Nanobody variants against an alphaproteobacterial transcriptional repressor

A loop aspartate, set between another aspartate and a cysteine, marks the site of interest on the target, a transcriptional repressor from Alphaproteobacteria. Structures and outcomes here are computed, not measured, with each effect judged by comparing predicted interfaces.

Target sequence: MRDGLTRNETEVLALLRAADGPMSAYQLLSQMQHGPGAVAPPTVYRALKGLEDAGLVRKIETLRAWAAVKTDASGVVVICDDCGTVRTVTAPNLFETLHQSLEAEGFTEARQTIEVHGSCSDCTAGHRA

Starting nanobody: QVQLVESGGGLVQAGGSLRLSCAASGFTDSDYNMAWFRRAPGKEREFVAAIKAKTGRDFYTDSVKGRFTISRDHAKNTVSLQMNSLRPEDTAVYYCAAAEVPGRPDNPEYYDYWGQGTRVTVSA

Modelled complex:
Amino acid sequence: MRDGLTRNETEVLALLRAADGPMSAYQLLSQMQHGPGAVAPPTVYRALKGLEDAGLVRKIETLRAWAAVKTDASGVVVICDDCGTVRTVTAPNLFETLHQSLEAEGFTEARQTIEVHGSCSDCTAGHRA
Amino acid sequence: QVQLVESGGGLVQAGGSLRLSCAASGFTDSDYNMAWFRRAPGKEREFVAAIKAKTGRDFYTDSVKGRFTISRDHAKNTVSLQMNSLRPEDTAVYYCAAAEVPGRPDNPEYYDYWGQGTRVTVSA
Repeated sequence: MRDGLTRNETEVLALLRAADGPMSAYQLLSQMQHGPGAVAPPTVYRALKGLEDAGLVRKIETLRAWAAVKTDASGVVVICDDCGTVRTVTAPNLFETLHQSLEAEGFTEARQTIEVHGSCSDCTAGHRA
Repeated sequence: QVQLVESGGGLVQAGGSLRLSCAASGFTDSDYNMAWFRRAPGKEREFVAAIKAKTGRDFYTDSVKGRFTISRDHAKNTVSLQMNSLRPEDTAVYYCAAAEVPGRPDNPEYYDYWGQGTRVTVSA
């Protein structure tokens, strides 16, 4: 891990940690215009890449948006389509089974990304108004 | 380019009904999470209702539950707010808002697009 975060990486991470859910690069750019200095779109993408490489943020591929990583566990990413809550569900047997099935087919995987969209218990229970 | 235009506001007596409509243009092939907010004179903007694109689930602030109904027409890309049993405290400028990504329905910073608003006045 490199020695520290850049100023832009620090700001992007703070925005994602404070957000109610994932943020697109556009939303991040818009929020960063309230800070010092003008911010261009490539600056946001470089910051996101640096944070992603550091394991501090995750891209939600199905939304083209980013969320802060709240745990260091890898696994299935679950997204609430109502409130935007993102979390990771640990499922090592699932990933082992998938890996073995792909090897049996002669496919060498480079990476796995599993995203599941649904509704969290708070949103299905209706106690959020 | 996305634009939101509200309509249906006006003057109504307490106990009456109004139907607000929000026409969205500039969308290509995405449904948006849509919401209504309102701002009464001298007050901060407050959440009224939202409807989620992916789930169809609706959300309401407590003071309007049972009286207001949010609905969507996917074919016309419009959202409506049916307001029944109106009270003088419902007097406000009502704004339509939209967001592409899921998030908390009652956070105005979640929404990327906003209409100009339509005025609703409820007389005693």

Numbering is sequential along each chain, with no antibody scheme, making that aspartate target Asp82. Every replacement is in the binder, and each trial is built on and compared with the running best. Initially this is the starting nanobody, which has no reliable placement on the target.

Trial 1 changes Pro102 to Val, Arg104 to Gly and Asn107 to Asp in CDR3, and the modelled interface deteriorates. Neither design docks convincingly, so contacts cannot explain the difference.

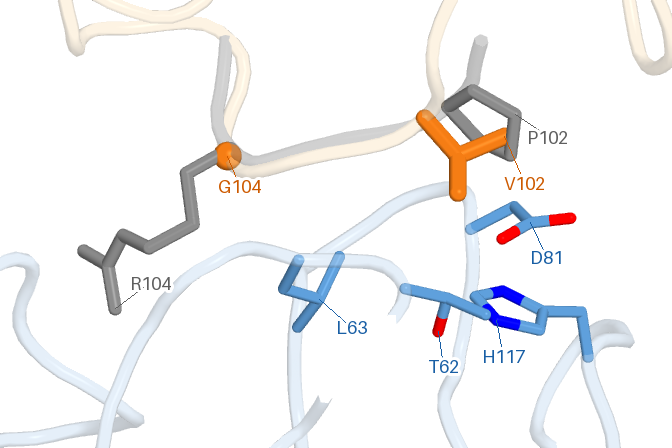
Pro102 to Val and Arg104 to Gly near target Thr62, Leu63, Asp81 and His117, with old side chains gray, new ones orange and target residues blue. Throughout, dashed lines are the polar contacts of just the one model drawn; the text goes by what most predictions agree on, which may be fewer bonds.

Trial 2 combines Asp31 to Leu in CDR1 with Pro102 to Ile and Arg104 to Ser in CDR3, and is predicted to weaken binding. The added hydrophobic side chains leave the placement unresolved, and the cause is unclear.

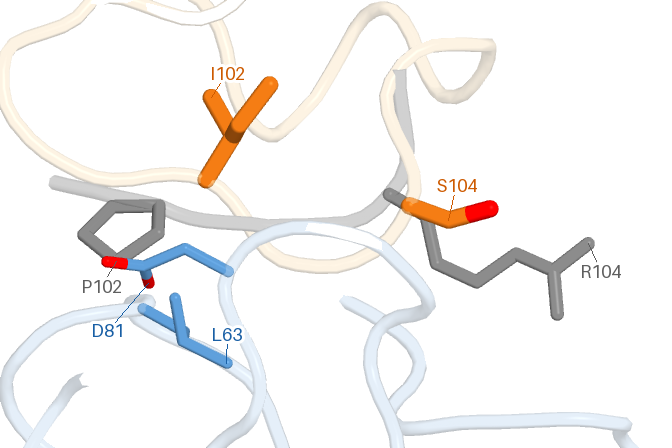
Pro102 to Ile and Arg104 to Ser, with target Leu63 and Asp81.

Trial 3, Thr55 to Arg in CDR2 and Asp106 to Tyr in CDR3, is predicted to destabilize the complex. Again there are no dependable contacts to interpret, and the start remains the running best.

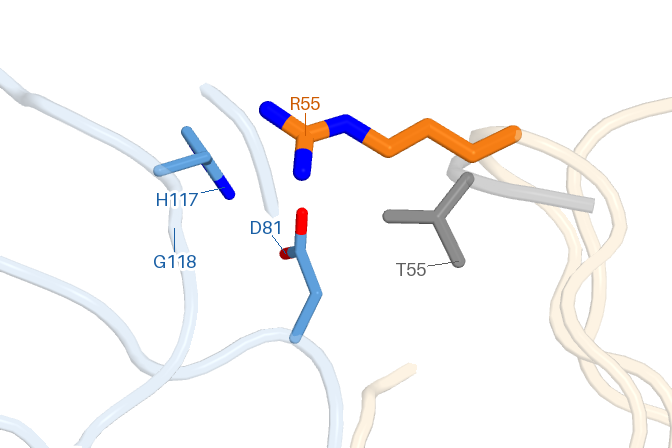
Thr55 to Arg, with target Asp81, His117 and Gly118.

Trial 4 changes Glu100 to Arg and Glu109 to Leu in CDR3, and the modelled interface improves greatly. The nanobody now takes a defined position. Arg100 hydrogen-bonds to the backbone of target Leu63, despite the nearby positive charge of target Arg64, and Leu109 rests against target Gln31. Arginine can donate to a backbone carbonyl where glutamate cannot, and leucine is cheaper to shield from water than a carboxylate. Either may explain the gain, and both are carried forward.

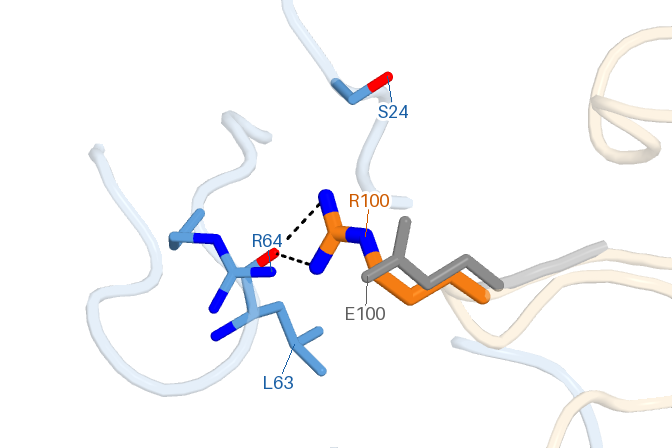
Glu100 to Arg, with target Ser24, Leu63 and Arg64.

In trial 5, Arg57 to Leu in CDR2, with Pro102 to Val and Asp112 to Asn in CDR3, is predicted to weaken binding sharply. In the running best, Arg57 forms a salt bridge with target Asp82, hydrogen-bonds to Ser119 and lies against Thr124. Binder Pro102 fits against target Leu63, Asp81 and Gly84, while binder Asp112 hydrogen-bonds to target Gln27. The variant has no reliable placement. Losing the salt bridge is a plausible cause, though losing proline's rigidity could also matter.

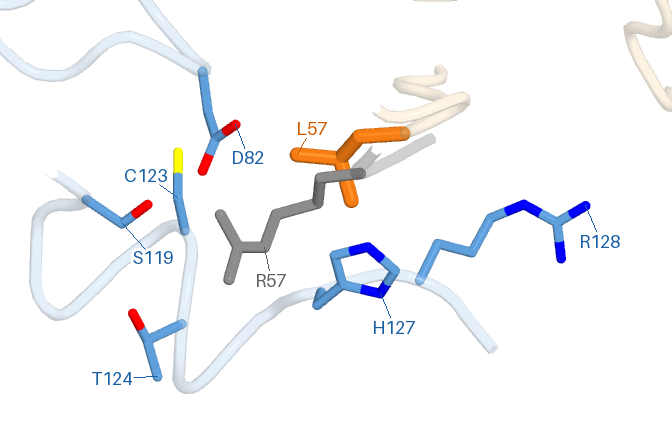
Arg57 to Leu, with target Asp82, Ser119, Thr124 and neighbours.

Trial 6 changes Tyr110 to Lys and Asp112 to His in CDR3, and is predicted to stabilize the complex. Tyr110 lies on target Gly21 and hydrogen-bonds to the backbone of Ala19 and Gly21. Lys110 instead lies on Ala19 and bonds to the backbone of Pro22, keeping its own backbone bond to target Gln27. Its flexible, positive side chain may suit this loop's carbonyls. His112 trades a hydrogen bond with Gln27 for packing against target Tyr26, and binder Arg100 gains a bond to the backbone of target Arg64. Both replacements enter the running best.

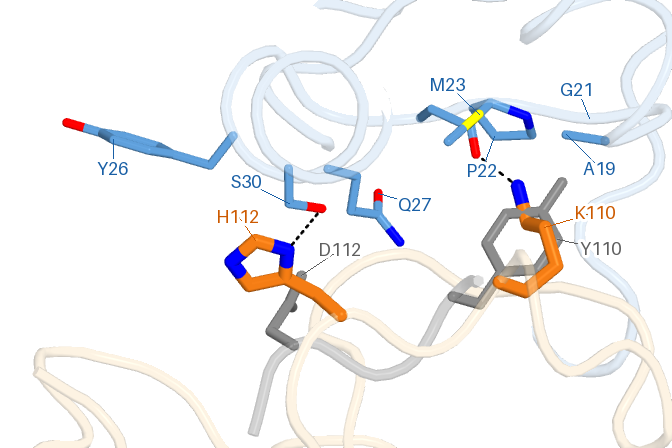
Tyr110 to Lys and Asp112 to His, with target Ala19, Gly21, Pro22, Tyr26 and Gln27.

With Asp58 to Thr in CDR2 and Lys110 to Phe in trial 7, the modelled interface deteriorates. Position 58 loses its backbone hydrogen bond to target His127. Phe110 retains only the backbone bond to Gln27, and its ring has no donor to offer Pro22. Binder Val101 also leaves target Ala65. These losses apparently outweigh new contacts from binder Phe59 to target Cys123 and from binder Asn107 to the backbone of target Ala18 and Ala19.

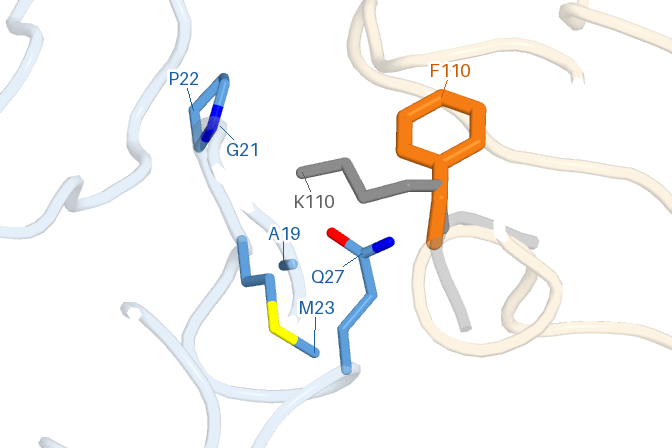
Lys110 to Phe, with target Ala19, Gly21, Pro22 and Gln27.

Trial 8 brings Thr55 to Arg and Phe59 to Leu in CDR2, plus Lys110 to Trp, and is predicted to destabilize the complex severely. Beforehand, Thr55 hydrogen-bonds to target Asp82, and both it and Phe59 pack against that residue. Afterwards the docking is uncertain. Arginine may be too long for the threonine's place, and tryptophan may fit poorly along target Ala19 and Pro22, but the effects cannot be separated.

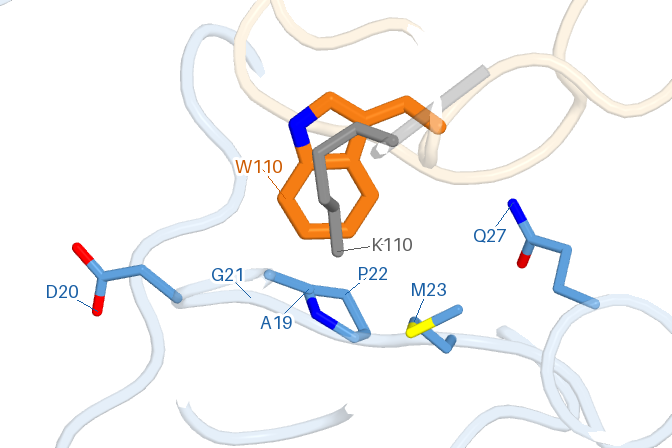
Lys110 to Trp, with target Ala19 through Met23 and Gln27.

Trial 9 changes Arg57 to Tyr, Phe59 to Ile and, in CDR3, Gly103 to Tyr, and predicted binding is much weaker. No clear binding mode remains. The replacements remove both the charge partner and the phenylalanine beside target Asp82. Gly103 only grazes target Asp82, Cys83 and Gly84, but there may be little room there for a ring.

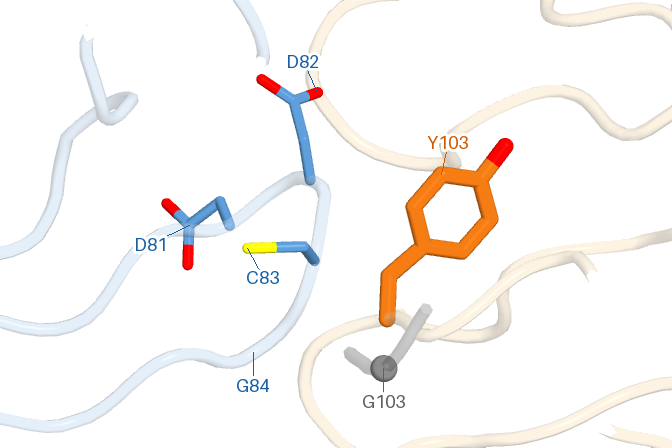
Gly103 to Tyr, with target Asp81 through Gly84.

In trial 10, Phe59 to Arg, Asn107 to Tyr and Lys110 to Phe make the modelled interface deteriorate steeply. The variant cannot be placed with confidence. Asn107 only brushes target Ala18 and Ala19, so added bulk there is one possible cause. Others are the loss of Phe59's packing against Asp82 and of Lys110's bond to Pro22.

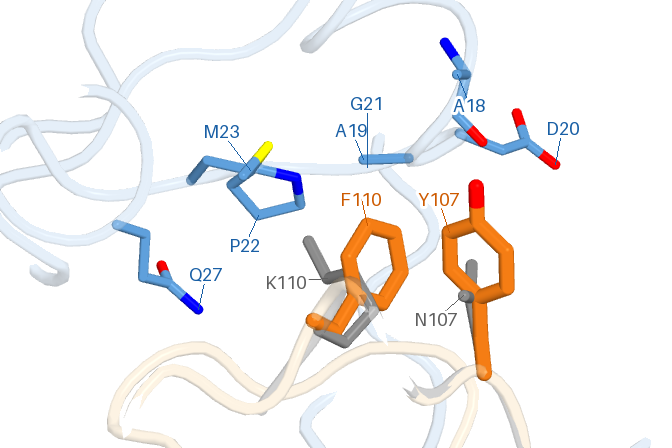
Asn107 to Tyr and Lys110 to Phe, with target Ala18 through Met23 and Gln27.

Trial 11, Leu109 to Asp and Tyr111 to Gly in CDR3, is predicted to weaken binding greatly. Leu109 has only glancing contact with target Met23 and Gln31, as Tyr111 does with Gln27, so direct contacts hardly explain why the placement dissolves. Glycine may loosen the loop, or an acid may be unwelcome at 109.

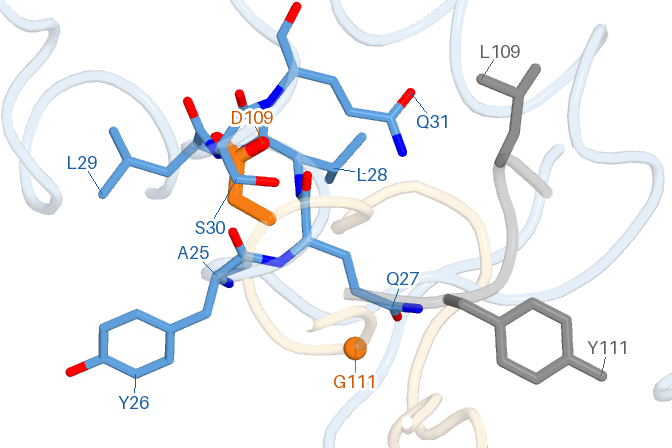
Leu109 to Asp and Tyr111 to Gly, with target Ala25 through Gln31.

Trial 12 changes Arg104 to Asn, Pro105 to Trp and Leu109 to Glu in CDR3, and the predicted complex is strongly destabilized. In the running best, Arg104 bonds backbone to backbone with target Cys83, while Pro105 makes no lasting contact. The variant has no settled position. Proline may help shape the loop, and the result again fits a cost for negative charge at 109.

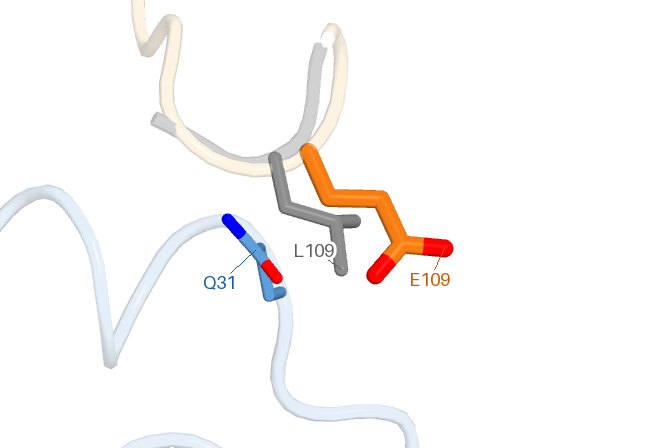
Leu109 to Glu, with target Gln31.

Trial 13 pairs Phe59 to Gln with Arg104 to Asn, and the modelled interface deteriorates drastically. No trustworthy docking remains. Asparagine could in principle keep the backbone bond to Cys83, which casts suspicion on the loss of the ring beside Asp82, although the arginine side chain may matter too.

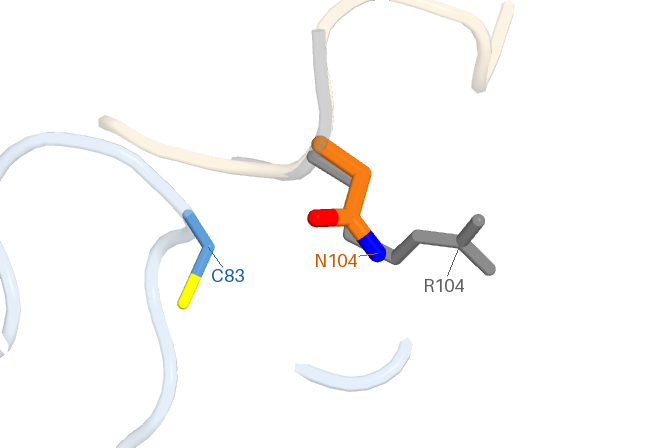
Arg104 to Asn, with target Cys83.

In trial 14, Asp29 to Phe in CDR1, Lys54 to Arg in CDR2 and His112 to Asp in CDR3 are predicted to strengthen binding. Position 29 gives up a salt bridge with target Arg64 and finds no steady new partner. Arg54 lies against target Asp81, like the lysine. Asp112, the starting residue, keeps the packing against Tyr26 and restores the hydrogen bond to Gln27. Elsewhere, binder Arg100 loses its bond to the Arg64 backbone, while binder Arg104 and Asn107 gain hydrogen bonds to target Asp20, which Arg104 also packs against. The closer hold on Asp20 and Gln27 may outweigh the losses. All three replacements are carried forward.

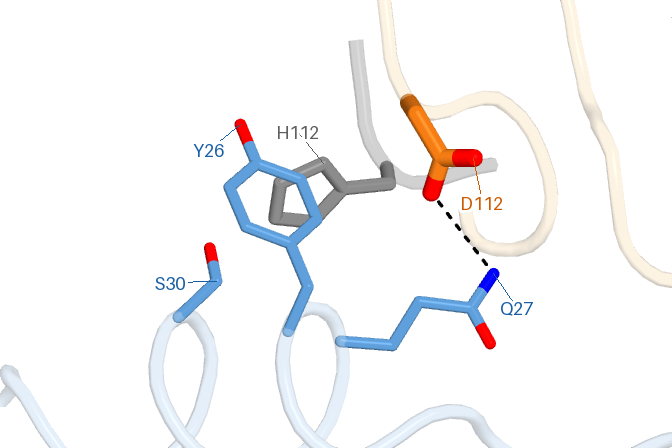
His112 to Asp, with target Tyr26, Gln27 and Ser30.

Trial 15, Lys52 to Met in CDR2 and Lys110 to Tyr, is predicted to destabilize the complex greatly. Met52 still touches target Asp82 but lacks the amine that bonds to its backbone. Tyr110 bonds to the backbone of target Asp20 and Gly21, where lysine reaches Asp20 and Pro22, and its packing moves from Asp20 to Gly21. Binder Arg104 and Asn107 lose their hydrogen bonds to Asp20, and extra packing by binder Arg57 and Leu109 does not compensate. Removing positive charge beside both target aspartates is a likely explanation.

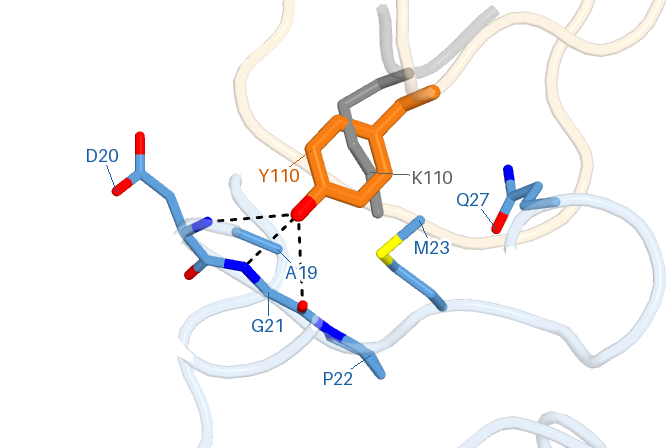
Lys110 to Tyr, with target Ala19 through Met23 and Gln27.

Trial 16 changes Arg57 to Pro, Phe59 to Tyr and Asp112 to Tyr, and predicted binding weakens sharply. The placement becomes uncertain. Proline cannot reproduce arginine's bonds to Asp82 and Ser119 and may distort CDR2, while the tyrosines may crowd target Asp82, Tyr26 or Gln27.

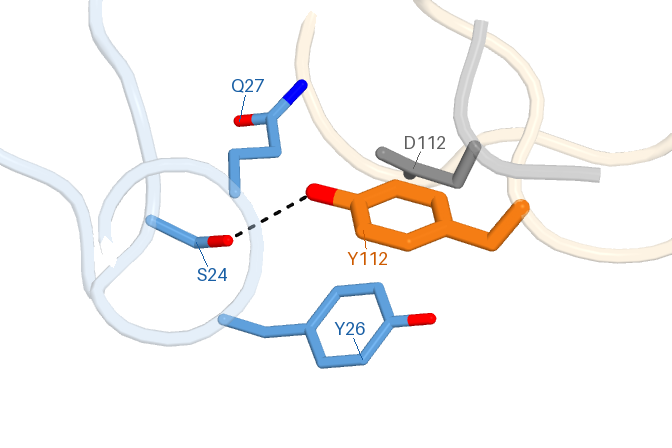
Asp112 to Tyr, with target Ser24, Tyr26 and Gln27.

With Arg100 to Glu and Arg104 to Ser in trial 17, the modelled interface deteriorates. Glu100 turns a like-charge approach to target Arg64 into a salt bridge, but loses the bond to the Leu63 backbone. Ser104 keeps the backbone bonds to Asp20 and Cys83, yet offers Asp20 a side-chain hydrogen bond in place of arginine's salt bridge and packing. Binder Lys110 loses its bond to Gln27, while binder Arg57 gains packing against Asp82 and Thr124. The new charge pair apparently does not repay the losses, and the running best stands.

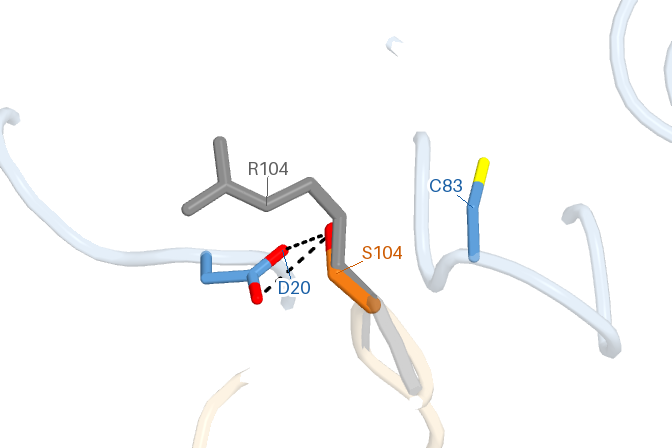
Arg104 to Ser, with target Asp20 and Cys83.

The best design overall comes from trial 14 and differs from the start by Asp29 to Phe, Lys54 to Arg, Glu100 to Arg, Glu109 to Leu and Tyr110 to Lys. It is predicted to bind far better than the start, with moderate confidence in its modelled interface.

Final nanobody: QVQLVESGGGLVQAGGSLRLSCAASGFTFSDYNMAWFRRAPGKEREFVAAIKARTGRDFYTDSVKGRFTISRDHAKNTVSLQMNSLRPEDTAVYYCAAARVPGRPDNPLKYDYWGQGTRVTVSA

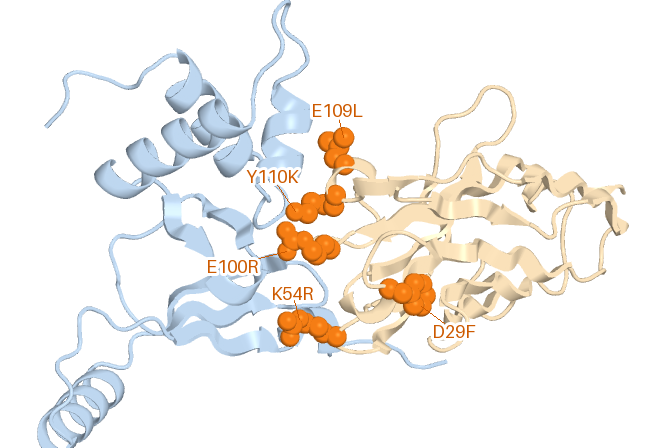
The whole final complex, with the target pale blue, the binder pale orange and side chains that differ from the start as orange spheres.

The predictions favor positive charges and hydrogen-bond donors around the target's acidic loops, though no trial isolates a single replacement. In CDR2, that means Lys52, a small polar Thr55 and a salt-bridging Arg57 around target Asp82, with the Phe59 ring alongside and Arg54 against target Asp81. In CDR3, it means Arg104, Asn107 and Lys110 around target Asp20, and a long donor, Arg100, reaching the backbone of target Leu63. Compact nonpolar residues supply packing, binder Val101 against target Pro22 and Ala65 and binder Pro102 against target Leu63, Asp81 and Gly84. At 112, aspartate meets both target Tyr26 and Gln27, although histidine also appears in an improved design.

The predictions disfavor combinations that remove the positive charge at binder position 52, 57, 104 or 110, replace Phe59, put an aromatic ring at 110, or place an acid at 100 or 109. They also suggest leaving the prolines and glycine of CDR3 in place, since residues with little direct contact may still set the shape of the loop.